# Designing a minibinder against SON protein

The target is SON protein, represented here by a sequence that may be a single domain of it. The binding site combines a helix, several strands and an acidic loop, with hydrophobic side chains lying among charged ones.

Target sequence: MYAKCREYLIDRLRASGIQMEPITSLKKLQLYRNSHVGAVLFDEETLERDGSRRVFKDTDGNPKTRTCLFKRNVVFDVVIGEFNAEKLDAIYQRFLEILGKGLYINGDFVYVEPSEAEWAEDEDSILAAKIAVKIRVTFSGGVYADTPRQSLKDKELDIDHGQK

Starting binder sequence: SEKEKEIERLKKEALEKLDKLVERFGDKKLAEEVERLRTRKATAQMLLNINFTAARVYREKGETEEDREMYKSAVKAIGELMKKILQ

Predicted starting complex, target first:
């Protein structure tokens, strides 16, 4: 989940106009000297025990029971820096336009949600960029155990598969 | 260790500057982030978050040259602490 979510954001940054390989560590970001910058920084992960179960069909059409062991939320800070507010806003606007609703990981649709965005200018920032925005982005997914359906005497459920 | 001692010294200095901003402007998010820095091991990610929150607070509520100097002093202290953590 972590690695694919990070690559998702890196790809979106590059598609929005970032012309350098997005930085993934604060150590490298602190040393970076160009105002034009993209970064994807892991912040935190939360786990919430669950236990909900649903029936679904795998890619081969076989019925399975999926137990959600944990709800898994992975949070990144995305940083976009530029030379002026107009250039920054153009990349930032494009990033939001193409961010999308999420991605599939192992048959689970992991939702992406931007929430807080904060702006800092050169004299207001510890970064080298003349102006920057930091966007908090949360990926919401799960950790699952999939089991084949047992006999008709067992845990068979009629479950709507209308997941978005 | 000498690095850990210096980090604690720089953290104390940063907290002194940040407490002035929280008292001056009263922003809830800034206060919560500063309290996390006070009560937990300082991380570079915490300091990045505090810098951007403080930038918003100063942009919204800063009025005087004294406010500007108070804000700039806090940013400098955060920057020194972050540099030390990342060495």
């Amino acid at each position: 989940m972590y690695a694919k979510c990070r690559e998702y954001l890196i790809d979106r940054l590059r598609a929005s106009g970032i012309q350098m390989e997005p930085i993934t560590s604060l150590k490298k970001l602190q040393l970076y000297r160009n105002s034009h910058v993209g970064a994807v920084l892991f912040d935190e992960e939360t786990l919430e025990r669950d236990g909900s179960r649903r029936v679904f069909k795998d890619t081969d059409g076989n019925p399975k029971t999926r137990t959600c062991l944990f709800k898994r939320n992975v949070v990144f800070d995305v940083v976009i820096g530029e030379f002026n507010a107009e250039k920054l806003d153009a990349i930032y606007q494009r990033f939001l336009e193409i961010l999308g609703k999420g991605l599939y990981i192992n048959g689970d649709f992991v939702y992406v949600e931007p929430s807080e965005a904060e702006w800092a200018e050169d004299e207001d920032s510890i970064l080298a960029a003349k102006i920057a925005v930091k966007i908090r982005v949360t990926f919401s997914g799960g950790v699952y155990a999939d089991t084949p359906r047992q006999s008709l005497k067992d845990k068979e459920l009629d479950i709507d598969h209308g997941q978005k | 260790s000498e690095k850990e001692k210096e980090i604690e010294r720089l953290k104390k200095e940063a907290l002194e500057k940040l407490d002035k901003l929280v008292e001056r402007f009263g922003d809830k998010k800034l206060a919560e982030e500063v309290e996390r820095l006070r009560t937990r091991k300082a991380t570079a990610q915490m300091l990045l978050n505090i810098n951007f929150t403080a930038a918003r607070v100063y942009r919204e509520k800063g009025e005087t040259e004294e406010d500007r100097e108070m804000y700039k002093s806090a940013v400098k202290a955060i920057g020194e602490l972050m540099k030390k953590i990342l060495q």

All structures and binding outcomes here come from computation, and none is measured.

The binder has 87 residues and meets the target mainly through helices 3 and 4. Each mutant changes the binder alone and is built on the running best, initially the starting design. Its substitutions carry forward only if it becomes the new running best.

## The end of helix 4 and the face of helix 3

Binder Leu86, at the end of helix 4, rests against target Lys27 and Gln30. Where is the Leu86→Asp mutant predicted to stand relative to the running best?

Result: Far behind it. The mutant cannot be placed reliably on the target, so its contacts are unknown. Leucine probably covers the nonpolar stretches of those side chains, which a short, charged aspartate would do poorly even with a lysine nearby.

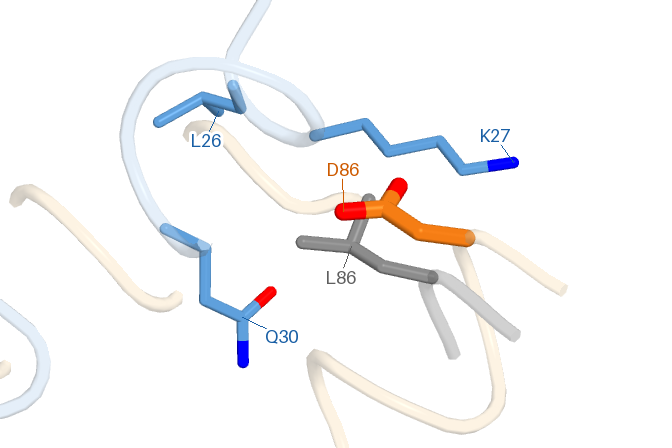
Leu86→Asp beside target Leu26, Lys27 and Gln30, with the old side chain in gray, the new one in orange and target residues in blue. Here and below, any dashes link polar atoms that lie close in one sampled model; some don't hold up in repeat predictions, and the text doesn't count them.

Binder Leu48 touches target Leu127 and Lys134. Binder Lys72 lies against target Glu123, hydrogen-bonds to its backbone and forms a salt bridge with Asp124. What is Leu48→Trp/Lys72→Arg likely to do to binding?

Result: It is predicted to diminish it. Trp48 reaches target Leu26, Leu29, Leu41, Val79, Ile126 and Lys134 and hydrogen-bonds to Asp77, but Arg72 only grazes target Glu123. Binder Ala44, Asn51 and Phe52 also lose contacts. The bulky indole may displace its neighbors, or the lost salt bridge may be responsible.

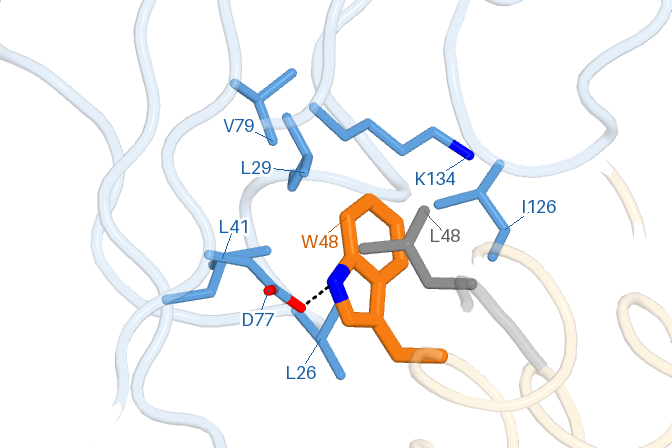
Leu48→Trp among target Leu26, Leu29, Leu41, Asp77, Val79, Ile126 and Lys134.

Binder Phe52, in the middle of helix 3, nestles among target Glu118, Trp119, Ala120, Leu127, Ala132, Val133 and Lys134. Which direction does predicted binding move with Phe52→Asn?

Result: Sharply downward, with no dependable model of the complex. A small polar amide presumably cannot cover the broad surface that the phenyl ring buries.

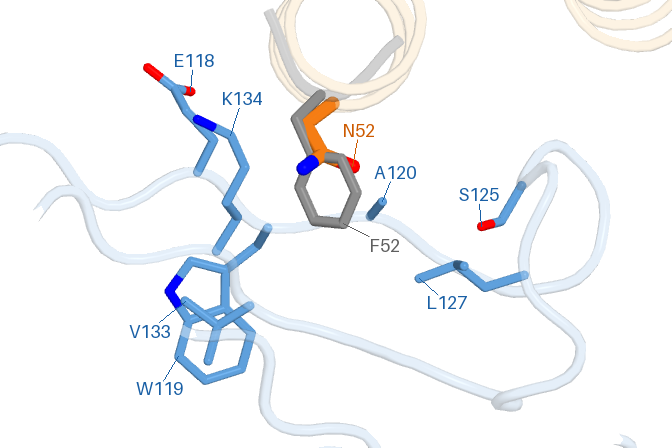
Phe52→Asn with target Glu118, Trp119, Ala120, Leu127 and Lys134.

Binder Phe52 spans that same patch, from target Ala120 to Lys134. Is Phe52→Trp predicted to be a gain-of-affinity substitution?

Result: No, it reduces computed affinity, though less than asparagine does. The bound arrangement is again uncertain. Since tryptophan is also aromatic, the patch seems to select for size and shape as well as ring chemistry.

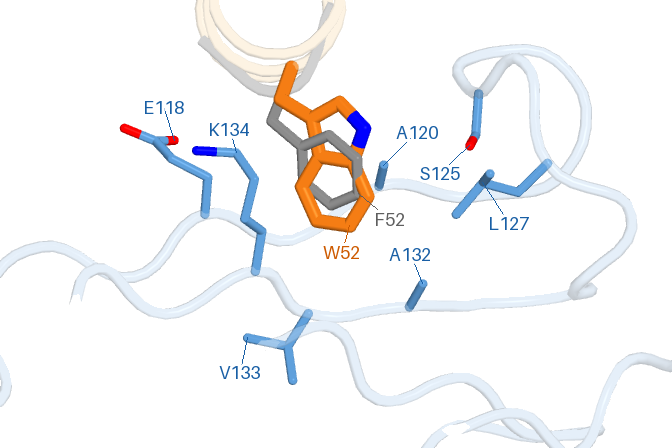
Phe52→Trp with target Glu118, Ala120, Leu127, Ala132 and Lys134.

Farther along helix 3, binder Arg59 hydrogen-bonds to the backbone of target Trp119. Should we expect Arg59→Leu to leave binding intact, or change it?

Result: Predicted binding stays essentially intact, and the running best is kept. Leu59 leans on target Glu121 and binder Val75 meets target Ser125, while binder Leu48, Asn51 and Phe52 give up contacts. The arginine's hydrogen bond appears dispensable, or else the new packing offsets its loss.

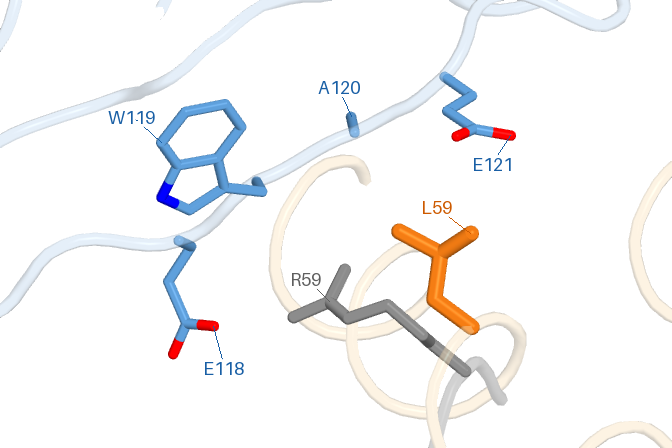
Arg59→Leu near target Glu118, Trp119, Ala120 and Glu121.

Binder Leu48 and Phe52 sit a helical turn apart, and both touch target Leu127 and Lys134. Is Leu48→Trp/Phe52→Asp a predicted improvement or a regression over the running best?

Result: A large regression, and no trustworthy placement emerges. Burying a carboxylate near target Leu127 and Glu118 is probably costly. That fits the other substitutions of Phe52, although the tryptophan may contribute too.

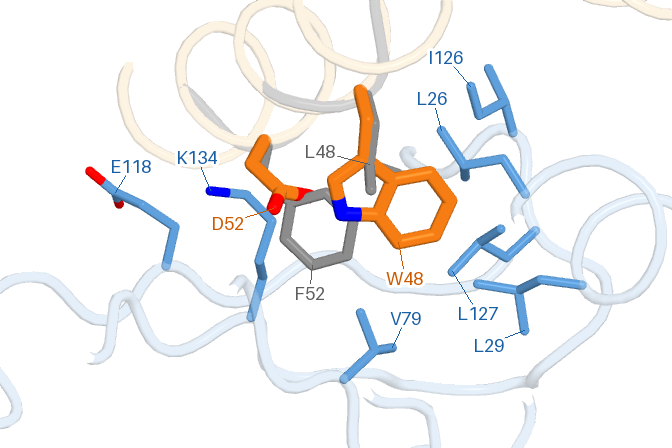
Leu48→Trp/Phe52→Asp laid onto the earlier design's pose, with target Leu26, Val79, Glu118, Leu127 and Lys134.

## Around the target's acidic loop

Binder Lys72 engages target Glu123 and Asp124, while binder Leu86 lies against target Lys27 and Gln30. Where does Lys72→His/Leu86→Thr stand against the running best in modelled binding?

Result: Behind it. His72 hydrogen-bonds to target Asp124, and Thr86 touches target Lys27 and hydrogen-bonds to Gln30. These bonds may not repay the loss of a salt bridge and of leucine's nonpolar surface, but the two effects cannot be separated.

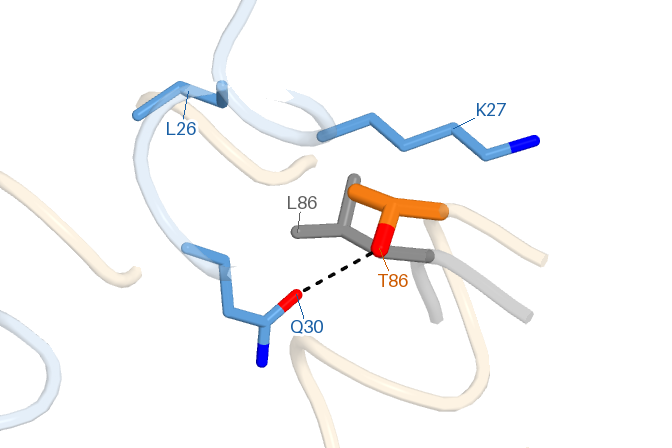
Leu86→Thr beside target Leu26, Lys27 and Gln30.

Binder Leu48 contacts target Leu127 and Lys134. Binder Asn51 lies against target Ser125 and Ile126 and hydrogen-bonds to the backbone of Asp124 and Ile126. What is Leu48→Phe/Asn51→Tyr likely to do to binding?

Result: It is predicted to enhance it greatly, and this mutant becomes the running best. Phe48 keeps leucine's partners and adds target Leu26, Leu29, Leu41, Val79 and Ile126. Tyr51 covers target Ala120, Asp124, Ile126 and Leu127 and hydrogen-bonds to Asp124. The added hydrophobic burial probably outweighs the peripheral contacts lost by binder Ala44, Tyr71 and Leu86, though neither ring can be credited alone. Trp48 reaches much the same patch in an unfavorable mutant, so more contacts are no guarantee of a gain.

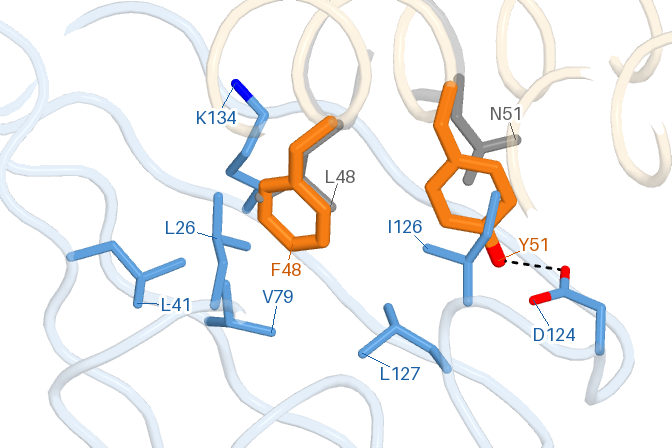
Leu48→Phe/Asn51→Tyr with target Leu26, Leu41, Val79, Asp124, Ile126, Leu127 and Lys134.

## The target's acidic strand and the binder's outlying surface

In the running best, binder Lys29 on helix 2 forms salt bridges with target Glu116 and Glu118. Binder Arg59 touches target Trp119 and bonds to its backbone. Which way does computed binding move with Lys29→Arg/Arg59→Met?

Result: Downward. Arg29 only brushes the glutamates, Met59 settles on target Ala120, and binder Tyr51 loses its hold on target Asp124 and Leu127. Because position 59 tolerates leucine in the starting design, suspicion falls on the lost salt bridges, which may need lysine's geometry as well as its charge.

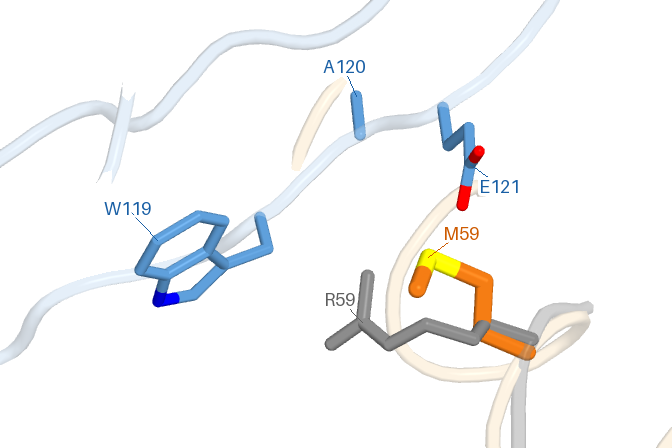
Arg59→Met near target Trp119, Ala120 and Glu121.

Binder Ala77, on helix 4, makes no lasting contact with the target. Is Ala77→Ser expected to be a gain-of-affinity substitution?

Result: No, predicted affinity is about unchanged. Serine also stays clear of the target, so its hydroxyl presumably has nothing to add there.

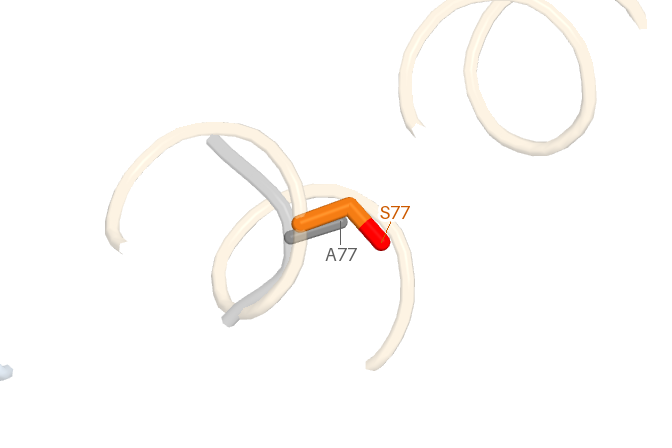
Ala77→Ser, with no target residue close enough to draw.

Binder Thr53, on helix 3, hydrogen-bonds through its own backbone to target Glu118. Should we expect Thr53→Ser to leave binding intact, or change it?

Result: Predicted binding changes for the better, and Ser53 joins Phe48 and Tyr51 in the running best. The serine hydrogen-bonds to target Glu118, while binder Arg59 trades its bond to the target Trp119 backbone for a salt bridge with Glu121. Removing threonine's methyl group may let the hydroxyl approach the carboxylate more easily.

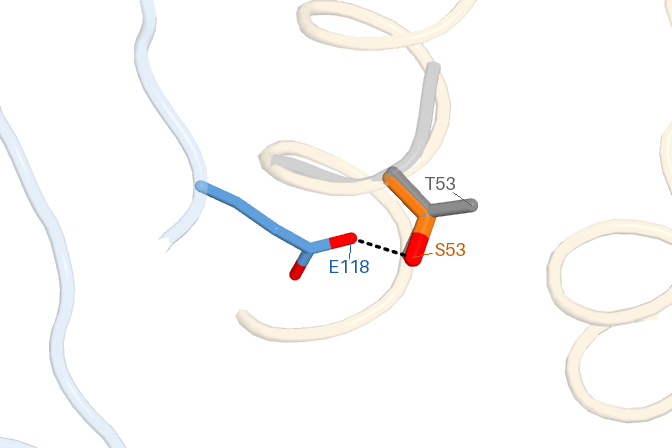
Thr53→Ser beside target Glu118.

Binder Glu16 sits on helix 1 and has no regular partner on the target. Is Glu16→Lys an improvement or a regression in predicted binding?

Result: Neither; it performs on par. Lys16 finds no partner either, which suggests that a positive charge needs to be near the acidic site to help.

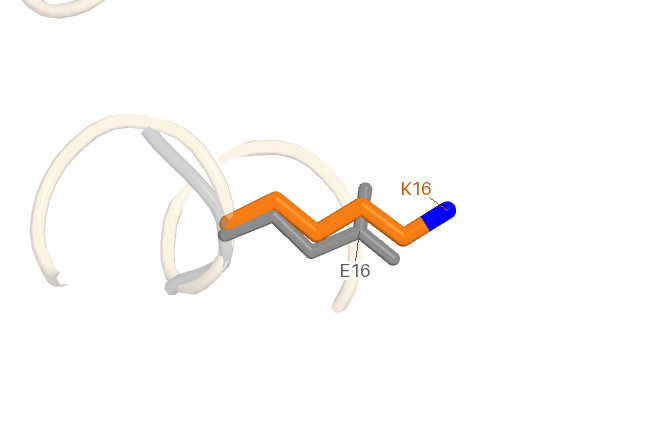
Glu16→Lys, with no target residue near enough to show.

On helix 3, binder Ala44 skims target Leu26, and binder Ala55 sits against target Ala120. Where is Ala44→Pro/Ala55→Leu predicted to stand relative to the running best?

Result: Far behind it. Pro44 and Leu55 touch those same partners, but binder Phe48 loses target Ile126, and binder Phe52 loses target Trp119 and Ala132. Leucine may wedge the surfaces apart, or proline may alter the helix. Either could unseat the aromatic rings.

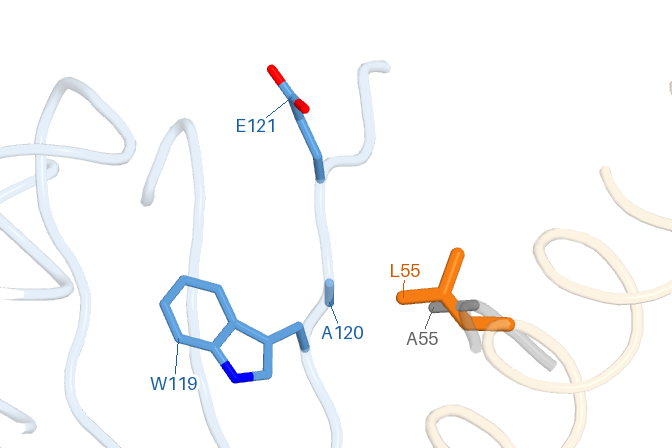
Ala55→Leu near target Trp119, Ala120 and Glu121.

Binder Lys29 still pairs with target Glu116 and Glu118. What is Lys29→Asn likely to do to binding?

Result: It is expected to diminish it. Asn29 makes no stable contact, and the salt bridge from binder Arg59 to target Glu121 also disappears. This substitution isolates position 29, where a short, neutral amide apparently lacks the reach and charge to hold the glutamates.

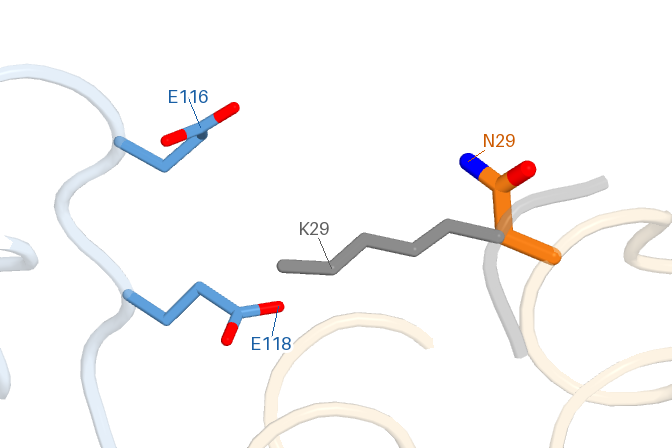
Lys29→Asn with target Glu116 and Glu118.

Binder Lys29 bridges target Glu116 and Glu118, while binder Arg59 lies along target Trp119 and pairs with Glu121. Which direction does modelled binding move with Lys29→Leu/Arg59→Met?

Result: Steeply downward. Leu29 loses touch with the target, and Met59 rests on target Trp119 and Ala120. Neither can form a salt bridge, so removing both charges from this acidic edge probably explains the drop.

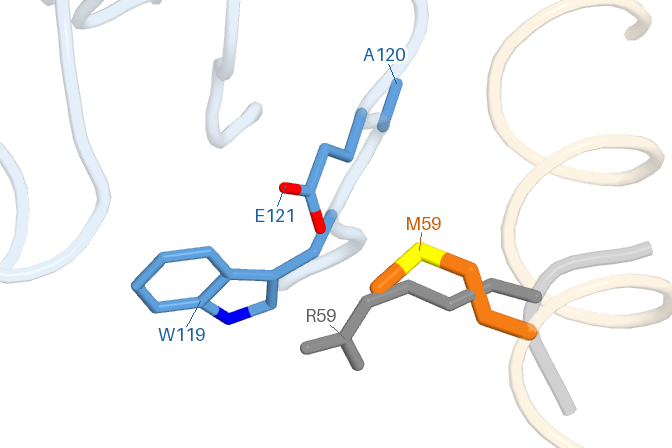
Arg59→Met beside target Trp119, Ala120 and Glu121.

## The middle of helix 3 and a binder loop

Binder Tyr51 covers target Ala120, Ile126 and Leu127 and hydrogen-bonds to Asp124. Binder Arg56 forms a salt bridge with target Glu118. Is Tyr51→Arg/Arg56→His predicted to gain affinity?

Result: No, it reduces predicted affinity. Arg51 pairs with target Asp124, bonds to the Asp122 backbone and touches Ile126, but leaves Ala120 and Leu127. His56 meets target Glu118 without a salt bridge. The new polar contacts seem not to make up for the combined losses.

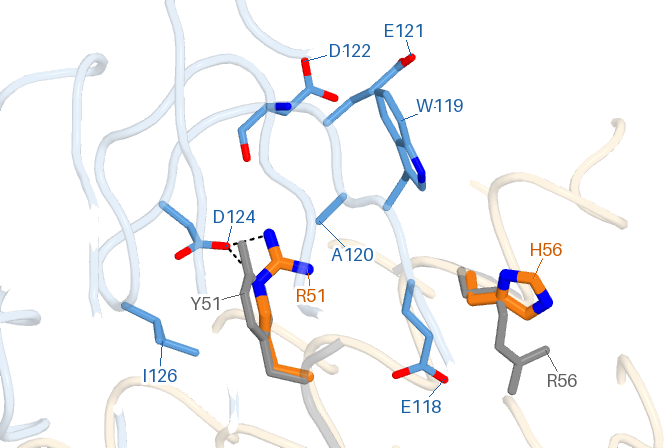
Tyr51→Arg/Arg56→His with target Glu118, Ala120, Asp122, Asp124 and Ile126.

Binder Tyr51 spreads across target Ala120, Asp124, Ile126 and Leu127, and binder Ser53 hydrogen-bonds to target Glu118. Should we expect Tyr51→Lys/Ser53→Thr to leave binding intact, or change it?

Result: Computed binding changes much for the worse. Lys51 retains only target Ile126, and Thr53 hardly reaches target Glu118. Binder Arg59 and Lys72 also lose salt bridges. Restoring threonine undoes an earlier gain, and losing the tyrosine ring probably adds to the cost.

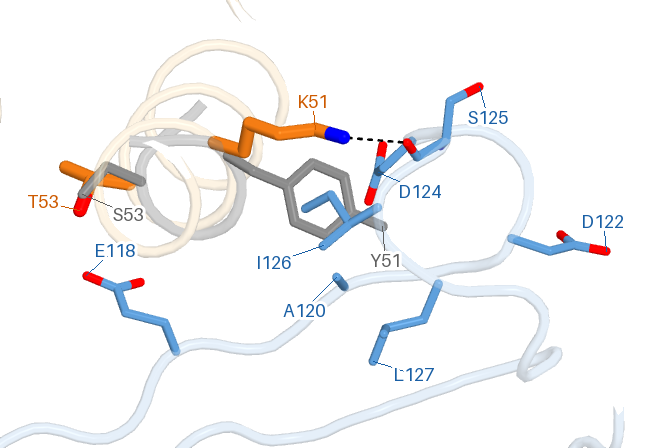
Tyr51→Lys/Ser53→Thr with target Glu118, Ala120, Asp124, Ile126 and Leu127.

Binder Gly26 lies in a loop and has no persistent target contact. Is Gly26→Lys a predicted improvement or a regression over the running best?

Result: Neither; the two are about level. Lys26 does not engage the target, and a new contact between binder Lys83 and target Gln30 makes no evident difference.

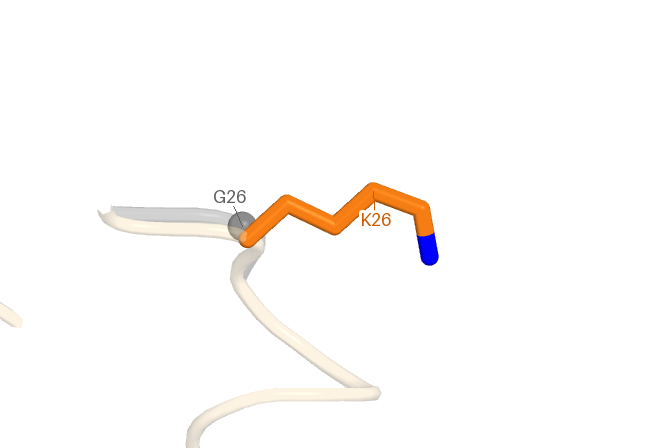
Gly26→Lys, with no target residue within drawing range.

## The whole interface

The best design overall carries Leu48→Phe/Asn51→Tyr/Thr53→Ser. It is predicted to bind far better than the starting design, and its interface is modelled with confidence.

Final binder sequence: SEKEKEIERLKKEALEKLDKLVERFGDKKLAEEVERLRTRKATAQMLFNIYFSAARVYREKGETEEDREMYKSAVKAIGELMKKILQ

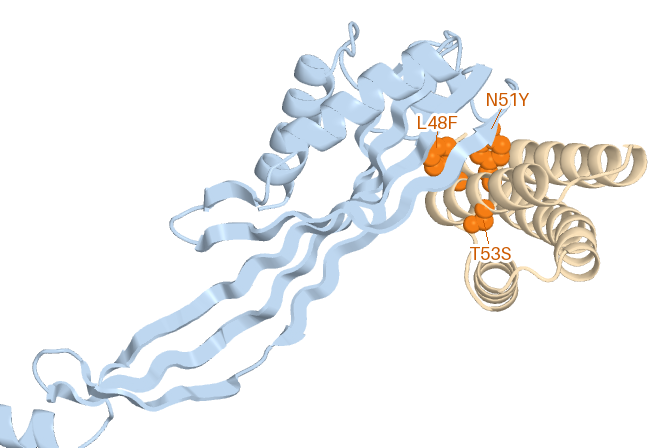
The final complex, with the target in pale blue, the binder in pale orange and the side chains that differ from the start as orange spheres.

The predictions favor an aromatic core on binder helix 3. Phe48 fills the hydrophobic patch around target Leu26, Leu41 and Val79, and Tyr51 covers the target loop while bonding to Asp124, although their benefit is seen only as a pair. Binder position 52 favors phenylalanine over both asparagine and the larger tryptophan.

Around that core, the predictions favor polar side chains that reach the target's carboxylates. The clearest cases are binder Lys29, facing target Glu116 and Glu118, and binder Ser53, also facing Glu118. Binder Arg56, Arg59 and Lys72 add salt bridges to target Glu118, Glu121 and Asp122 respectively, but their individual value is less certain. Binder Leu86 supplies a nonpolar contact with the target helix.

The predictions argue against aspartate at binder position 86, against replacing Phe52, and against stripping positive charge from the side facing the acidic strand. On the weaker evidence of paired substitutions, they also favor keeping alanine at binder positions 44 and 55, and avoiding tryptophan at 48 or a flexible basic side chain at 51.